Changing a nanobody against magnesium-dependent phosphatase 1

The target was magnesium-dependent phosphatase 1 from Acanthoscelides obtectus.

Target sequence: METRLKLIAFDLDYTLWPFRLDTDVVAPFQKRSNGNIVDSKGTKLNCYHEVPGILKSLDEDGFILAIVSRIAKTKAARQLLEIIGWDSFFSFKEIYPGHKSLHFQRIKDQSKIDYHEMLFFDDEHLLTIL

Starting nanobody, numbered sequentially: EVQLQESGGGLVQAGGSLRLSCAASGRTSKILFYGWFRQAPGKEREFVAEIARFSGDTYYADSVKGRFTISRDNAKNTVYLQMNSLKPEDTAVYYCAALLNADTGEYYWGQGTQVTVSS

Here is the predicted structure of the unmutated complex.
Amino acid sequence: METRLKLIAFDLDYTLWPFRLDTDVVAPFQKRSNGNIVDSKGTKLNCYHEVPGILKSLDEDGFILAIVSRIAKTKAARQLLEIIGWDSFFSFKEIYPGHKSLHFQRIKDQSKIDYHEMLFFDDEHLLTIL
Amino acid sequence: EVQLQESGGGLVQAGGSLRLSCAASGRTSKILFYGWFRQAPGKEREFVAEIARFSGDTYYADSVKGRFTISRDNAKNTVYLQMNSLKPEDTAVYYCAALLNADTGEYYWGQGTQVTVSS
């Protein structure tokens, strides 16, 4: 069976950044003049080194990119994506509590890309075939 | 970023037909939907038709159903609007649109092409 991937979805916590946004950091976030990103308590946020290059490469290859995340602090997650500079990569940002099947259903409805043409990355493993 | 260029507008008698074309360039692989909108003098821009780039599913305003057909050629990054049984009420500037980001819902727009239907 051959699958043509058209959309790649990412979780946030421990997938794009190495922490749990709802519990480990305190919004709002700031980007300082030295380029460091800090939370409201001054904690420096570190991101995975390779993620920016991966996102850029997938975007340039023509994949539709999406966020699928169960984070409850949706506004904070969106702010962090903007401050890091990743916001413009993603055509979908499905960030809210609940079973991820709803997140994917909304992406399918709003893109008309079939589930078999989607790939999902999370912290448990690379391949969540839908 | 996407650039959109319409063509095919003109003057036609009521009951006639026209075919509009719209060529897309730039980040065309990221387009989710193509659309056609129109704006008559002194009125707000209104939805006419939309097609999903990946599935080809189509959607129409009630005022044009059965008369207009939207289609796309993904190899040419081009969307079309076949307009049949034209009425004077269809007179407007027709705009090609592309949706790339479902989260914001914001369209990229072409410059528009005039369609004039005479009685």
């Amino acid at each position: 069976m051959e699958t043509r991937l058209k959309l790649i979805a990412f979780d946030l916590d421990y997938t794009l950044w190495p922490f749990r946004l709802d519990t480990d950091v305190v919004a709002p976030f700031q980007k300082r003049s030295n380029g460091n990103i800090v939370d409201s308590k001054g904690t420096k946020l570190n991101c995975y080194h390779e993620v920016p290059g991966i996102l850029k490469s997938l975007d340039e290859d023509g994949f539709i990119l999406a966020i699928v995340s169960r984070i409850a602090k949706t506004k904070a997650a969106r702010q962090l994506l903007e401050i890091i500079g990743w916001d413009s990569f993603f055509s979908f940002k499905e960030i809210y509590p609940g079973h991820k099947s709803l997140h994917f259903q909304r992406i399918k409805d709003q893109s008309k890309i079939d589930y078999h043409e989607m790939l999902f990355f999370d912290d448990e493993h690379l391949l969540t075939i839908l | 970023e996407v650039q959109l260029q319409e063509s095919g507008g003109g003057l036609v008698q009521a009951g006639g037909s026209l075919r509009l074309s719209c060529a897309a360039s730039g980040r065309t692989s990221k387009i989710l939907f193509y659309g056609w909108f129109r704006q008559a003098p002194g009125k707000e821009r209104e939805f006419v038709a939309e097609i999903a780039r990946f599935s080809g599913d189509t959607y129409y305003a009630d005022s044009v159903k059965g008369r207009f057909t939207i289609s796309r050629d993904n190899a040419k990054n081009t969307v079309y609007l076949q307009m049949n049984s034209l009425k004077p009420e269809d007179t407007a500037v027709y705009y090609c649109a592309a949706l790339l980001n479902a989260d914001t819902g914001e369209y990229y727009w072409g410059q528009g092409t005039q369609v004039t239907v005479s009685s």

All structures here were computed rather than measured, as was every judgment of whether a change strengthened, weakened or preserved binding.

Under the first change, G56D, the interface was predicted to become neither stronger nor weaker. Position 56, in the nanobody's CDR2, made no lasting contact as glycine or aspartate. Neighboring D57 gained a salt bridge to the target's K112, and S29 settled against the target's G62, but neither brought a clear benefit. The starting design remained the template.

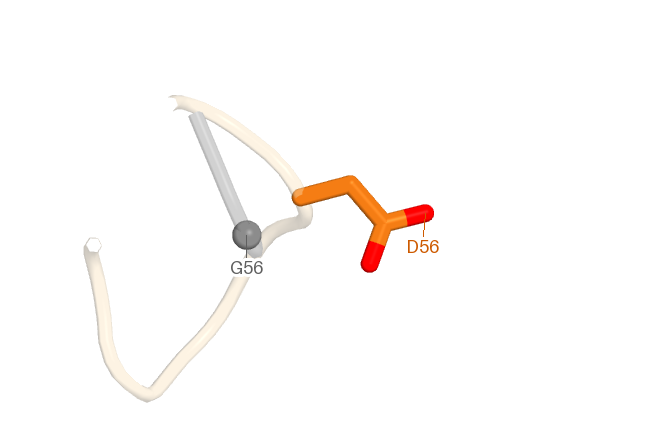
G56D, with no target residue near enough to draw; in the close-ups, old side chains are gray, new ones orange and target residues blue. These views use one predicted model apiece and draw its polar contacts as dashes; the description keeps to bonds found in a majority of the models.

For R27E with D103Y, the computed call was far worse. In the template, R27 in CDR1 formed a salt bridge with the target's D59, while D103 in CDR3 paired with the target's R78 and K93. The mutant put acid opposite acid at one site and removed the charge at the other. Either could explain why it could not be placed reliably on the target.

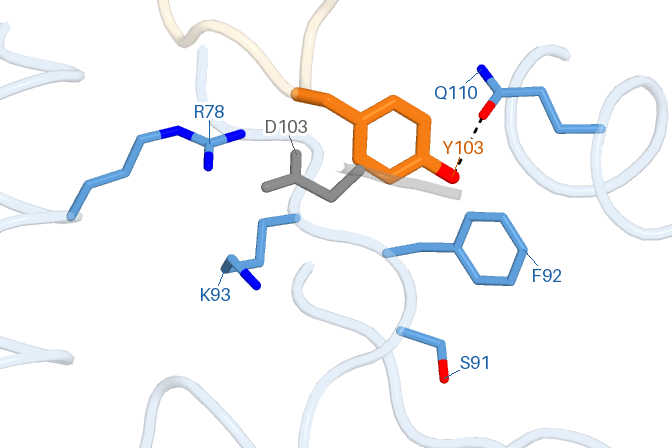
D103Y, with the target's R78, S91, F92, K93 and Q110.

Predicted binding under S55Y, Y59A and N101Y was impaired. Y55 traded serine's contact with the target's K112 for hydrogen bonds to its K6 and E117, and A59 lost tyrosine's hydrogen bond to K112. In CDR3, Y101 reached the target's S88 and F90, where asparagine had only grazed the surface. However, the unchanged D103 lost its backbone hydrogen bond to the target's S91 and its packing against K93. The new tyrosines may have made their contacts at the cost of the CDR3 fit.

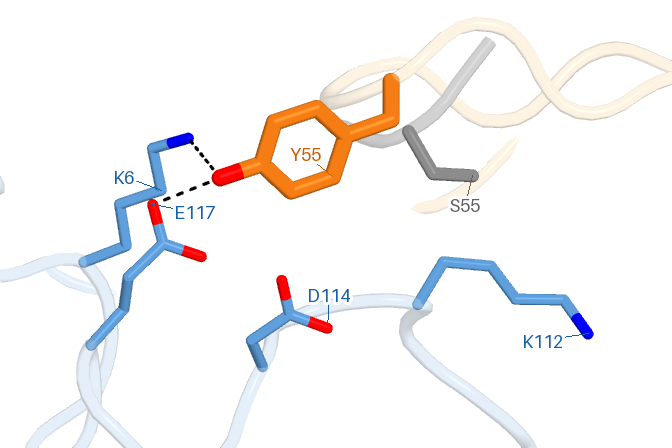
S55Y, with the target's K6, K112, D114 and E117.

With K30R, F33Y and N101D, the modelled interface became far weaker, and no convincing complex emerged. K30 in CDR1 had formed a salt bridge with the target's D59, hydrogen-bonded to the F63 backbone and rested against I64. Arginine kept the charge, but its broader tip may not have fitted. The mutant also added a hydroxyl beside the target's Q110 and K112 and an acid near its F90 and S91, so the cause remained open.

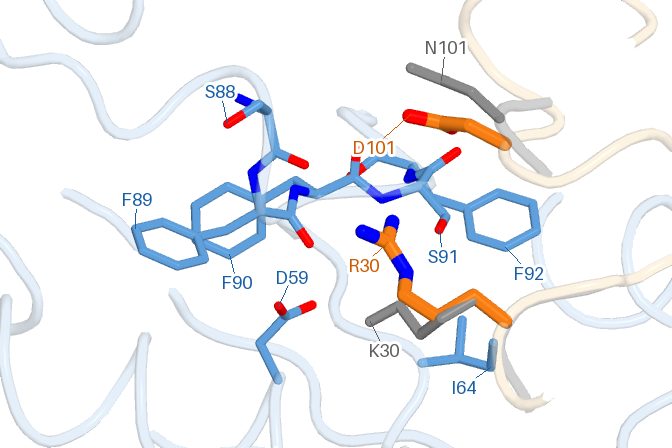
K30R and N101D laid onto the template's pose, with the target's D59, I64 and S88 through F92.

The prediction for R27L alone was far worse. Leucine could not replace arginine's salt bridge to the target's D59, and the nanobody no longer had a well-defined placement. As a single change, this was good evidence that position 27 mattered, probably through its positive charge.

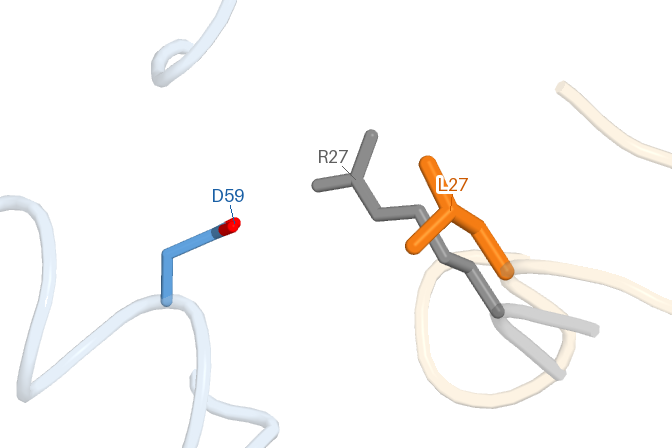
R27L, with the target's D59.

Binding under L100Y and A102V was predicted to be severely impaired. Both original CDR3 residues had hydrogen-bonded through their backbones to the target's S91, and A102 also lay against its F92. Such bonds need a close approach, which a large ring or a branched valine might obstruct, though the mutant's model was too uncertain to show this.

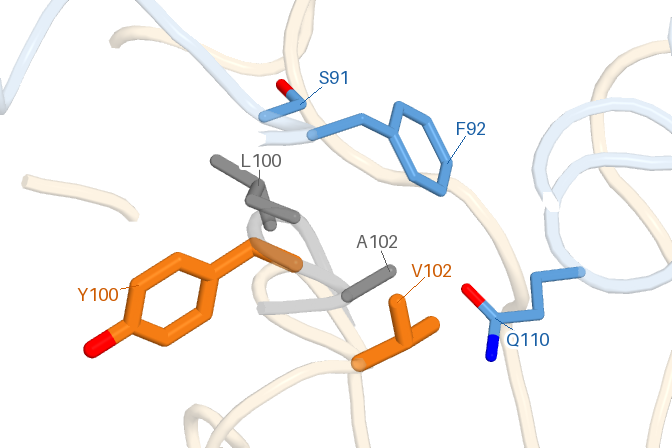
A102V and L100Y, with the target's S91, F92 and Q110.

Under F54L and D57E, the interface was expected to become much weaker, with no dependable binding arrangement. The ring of F54 in CDR2 had nestled among the target's K6, I64 and I113, whereas D57 only brushed its K112. A smaller leucine plausibly left that largely hydrophobic patch underfilled, but the longer acid at 57 may also have contributed.

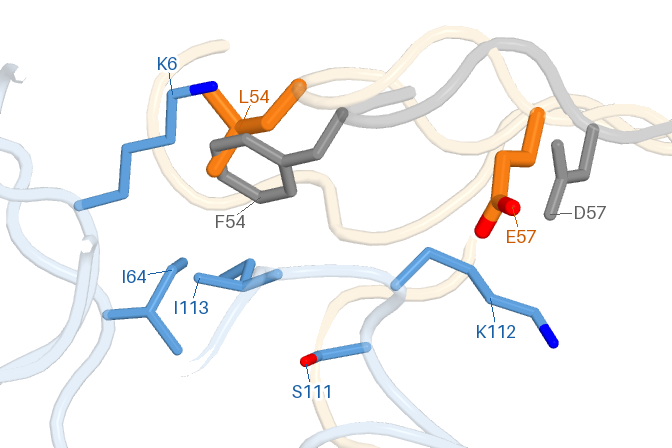
F54L and D57E, with the target's K6, I64, S111, K112 and I113.

Y59R with L100D drew a far worse computed call and gave no trustworthy complex. The first change replaced a hydrogen bond to the target's K112 with a like charge nearby. The second put an acid where leucine's backbone had met the target's S91. Repulsion or the cost of burying a charge could have been responsible.

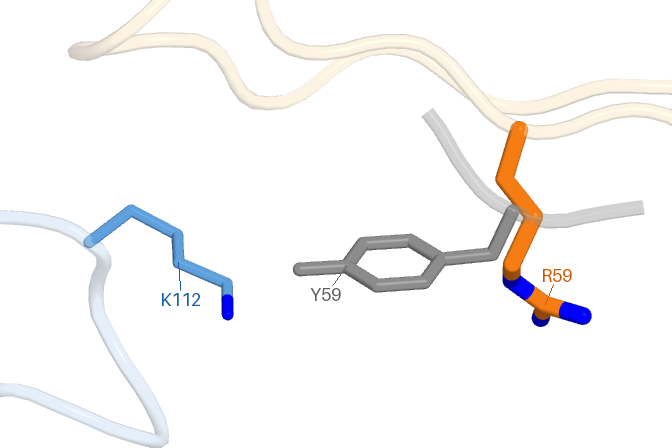
Y59R, with the target's K112.

Modelled binding under S29K, K30S and L32E was badly impaired, leaving the nanobody's position unresolved. S29 had been marginal, but K30 had supplied a salt bridge to the target's D59, and L32 had covered its I64 and F92. Serine could not replace that bridge, and glutamate was a poor chemical match for those greasy side chains.

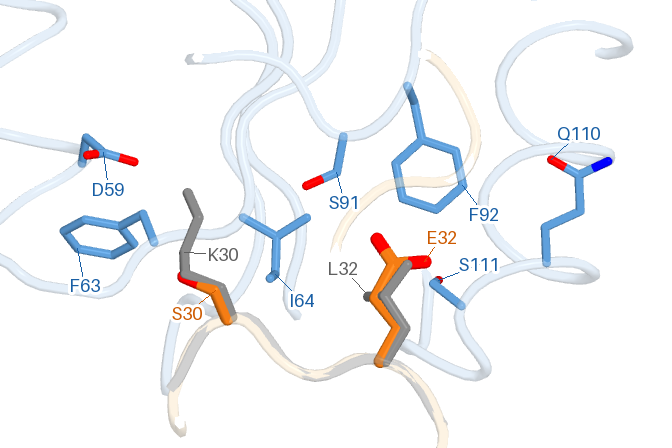
K30S and L32E laid onto the template's pose, with target residues including D59, I64 and F92.

With R27Y, L32D and Y59W, the predicted interface became far weaker and again could not be modelled with confidence. This mutant removed a positive charge facing the target's D59, put an acid at its I64 and F92 patch, and enlarged the ring beside its K112. R27L had already suggested that losing the charge could be enough.

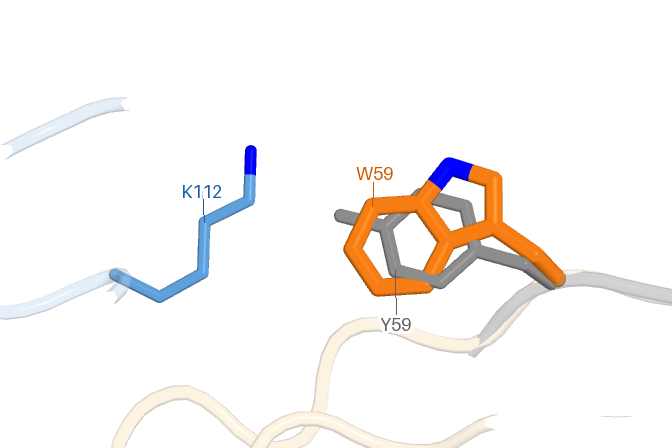
Y59W laid onto the template's pose, with the target's K112.

For K30A, F54H and S55G, the forecast was far worse, with no settled binding mode. Alanine gave up lysine's bonds to the target's D59 and F63. Histidine offered a smaller, more polar ring to its I64 and I113, and glycine removed the side chain that had touched its K112. Their separate effects could not be untangled.

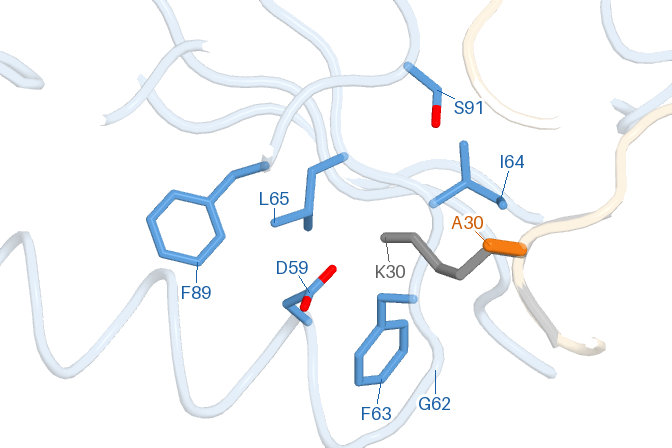
K30A laid onto the template's pose, with target residues including D59, F63 and I64.

Predicted binding under F33K was improved. F33 in CDR1 had leaned against the target's Q110 and K112, yet lysine made no steady contact, and the nanobody's Y59 also lost its hydrogen bond to K112. The contacts did not explain the gain. This mutant became the template.

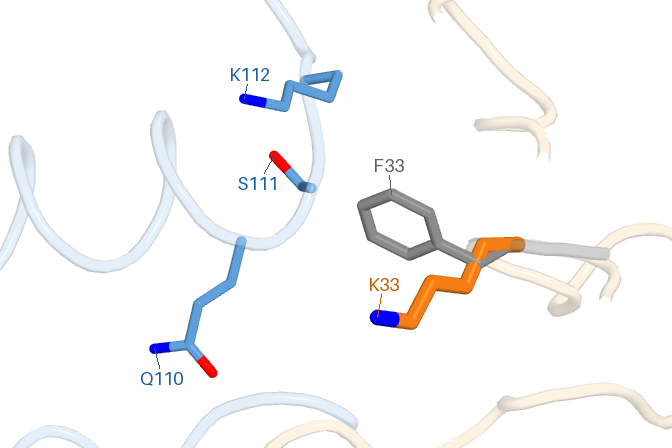
F33K, with the target's Q110, S111 and K112.

Under R27K and S29L, the computed interface became stronger. K27 kept the salt bridge to the target's D59, consistent with a need for positive charge rather than arginine itself. L29 sat against the target's G62, which serine had hardly reached. A glycine leaves room for a larger partner, so the added packing may have helped, although neither change was tested alone. Both were carried into the template.

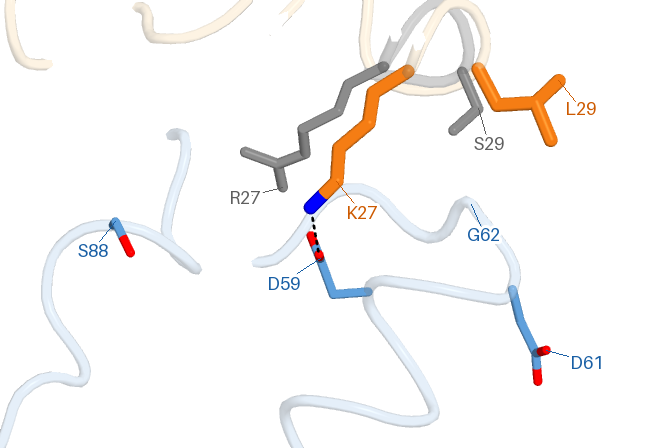
S29L and R27K, with the target's D59, D61, G62 and S88.

For Y59N, the computed call was essentially no difference. Y59 had already lost its hold on the target's K112 with F33K, and asparagine made no lasting contact either. The template stayed as it was.

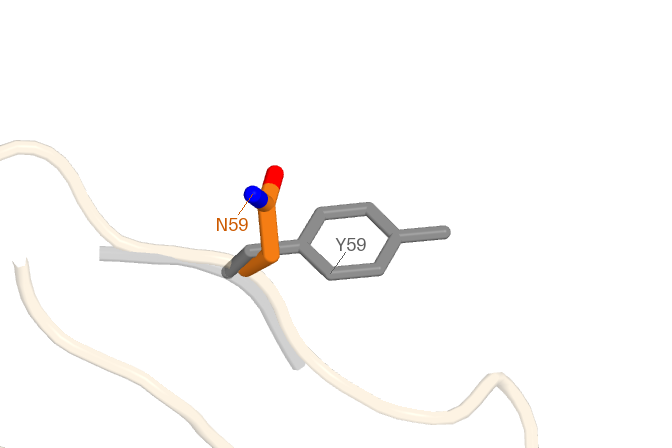
Y59N, with no target residue near enough to draw.

Binding under Y107K was predicted to be preserved. Neither tyrosine nor lysine at this CDR3 position engaged the target steadily, which probably explained the tolerance. The template again went unchanged.

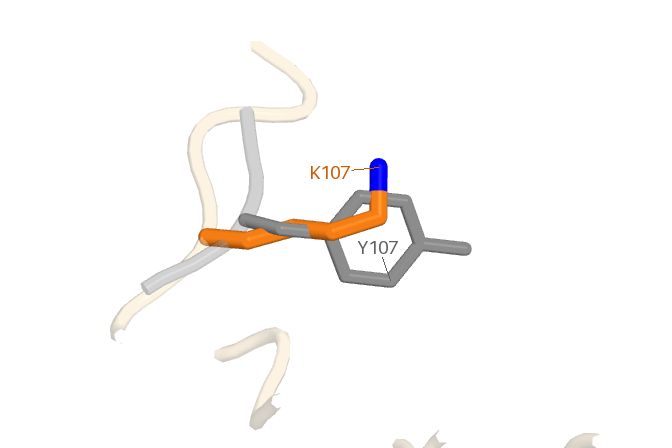
Y107K, with no target residue near enough to draw.

With K33W, Y59N and Y107K together, the interface was predicted to become stronger. Where lysine had found no partner, W33 hydrogen-bonded to the backbone of the target's Q110 and lay against K112, and the nanobody's D57 also gained packing with K112. N59 and K107 stayed out of contact and had each been neutral alone, making tryptophan the likeliest source of the gain. Its ring offers both a broad face and a hydrogen-bond donor, which phenylalanine lacks. All three changes were kept.

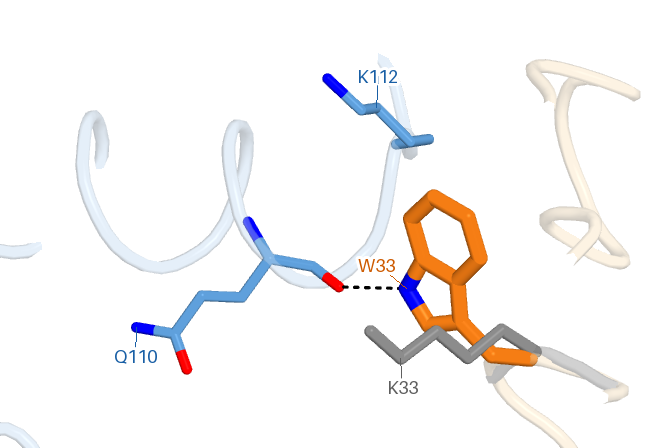
K33W, with the target's Q110 and K112.

That last mutant was the best overall, with a confidently modelled interface and far better predicted binding than the start. It carried R27K, S29L, F33W, Y59N and Y107K.

Final nanobody: EVQLQESGGGLVQAGGSLRLSCAASGKTLKILWYGWFRQAPGKEREFVAEIARFSGDTNYADSVKGRFTISRDNAKNTVYLQMNSLKPEDTAVYYCAALLNADTGEKYWGQGTQVTVSS

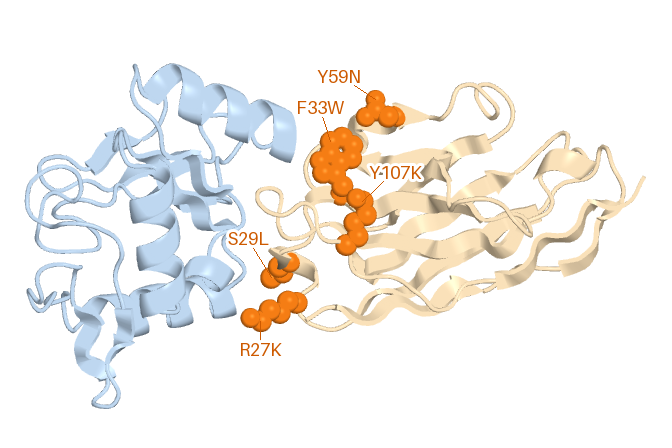
The final complex, with the target pale blue, the nanobody pale orange and side chains that differ from the start as orange spheres.

For this target, the predictions favored positive side chains at nanobody positions 27 and 30, facing the target's D59, and an aspartate at 103, facing its R78 and K93. Between them, they favored hydrophobic L32 and F54 over the target's I64, F92 and I113, and a CDR3 whose backbone at L100, A102 and D103 could reach the target's S91. The best design added leucine at 29 against the target's G62 and tryptophan at 33 beside its Q110 and K112, while positions 56, 59 and 107 tolerated substitution.

The predictions argued most directly against losing the positive charge at 27. Acids at 32, smaller residues at 54, replacements for K30 or D103, and extra bulk from 100 to 102 also looked unfavorable, though each was tested only alongside other changes.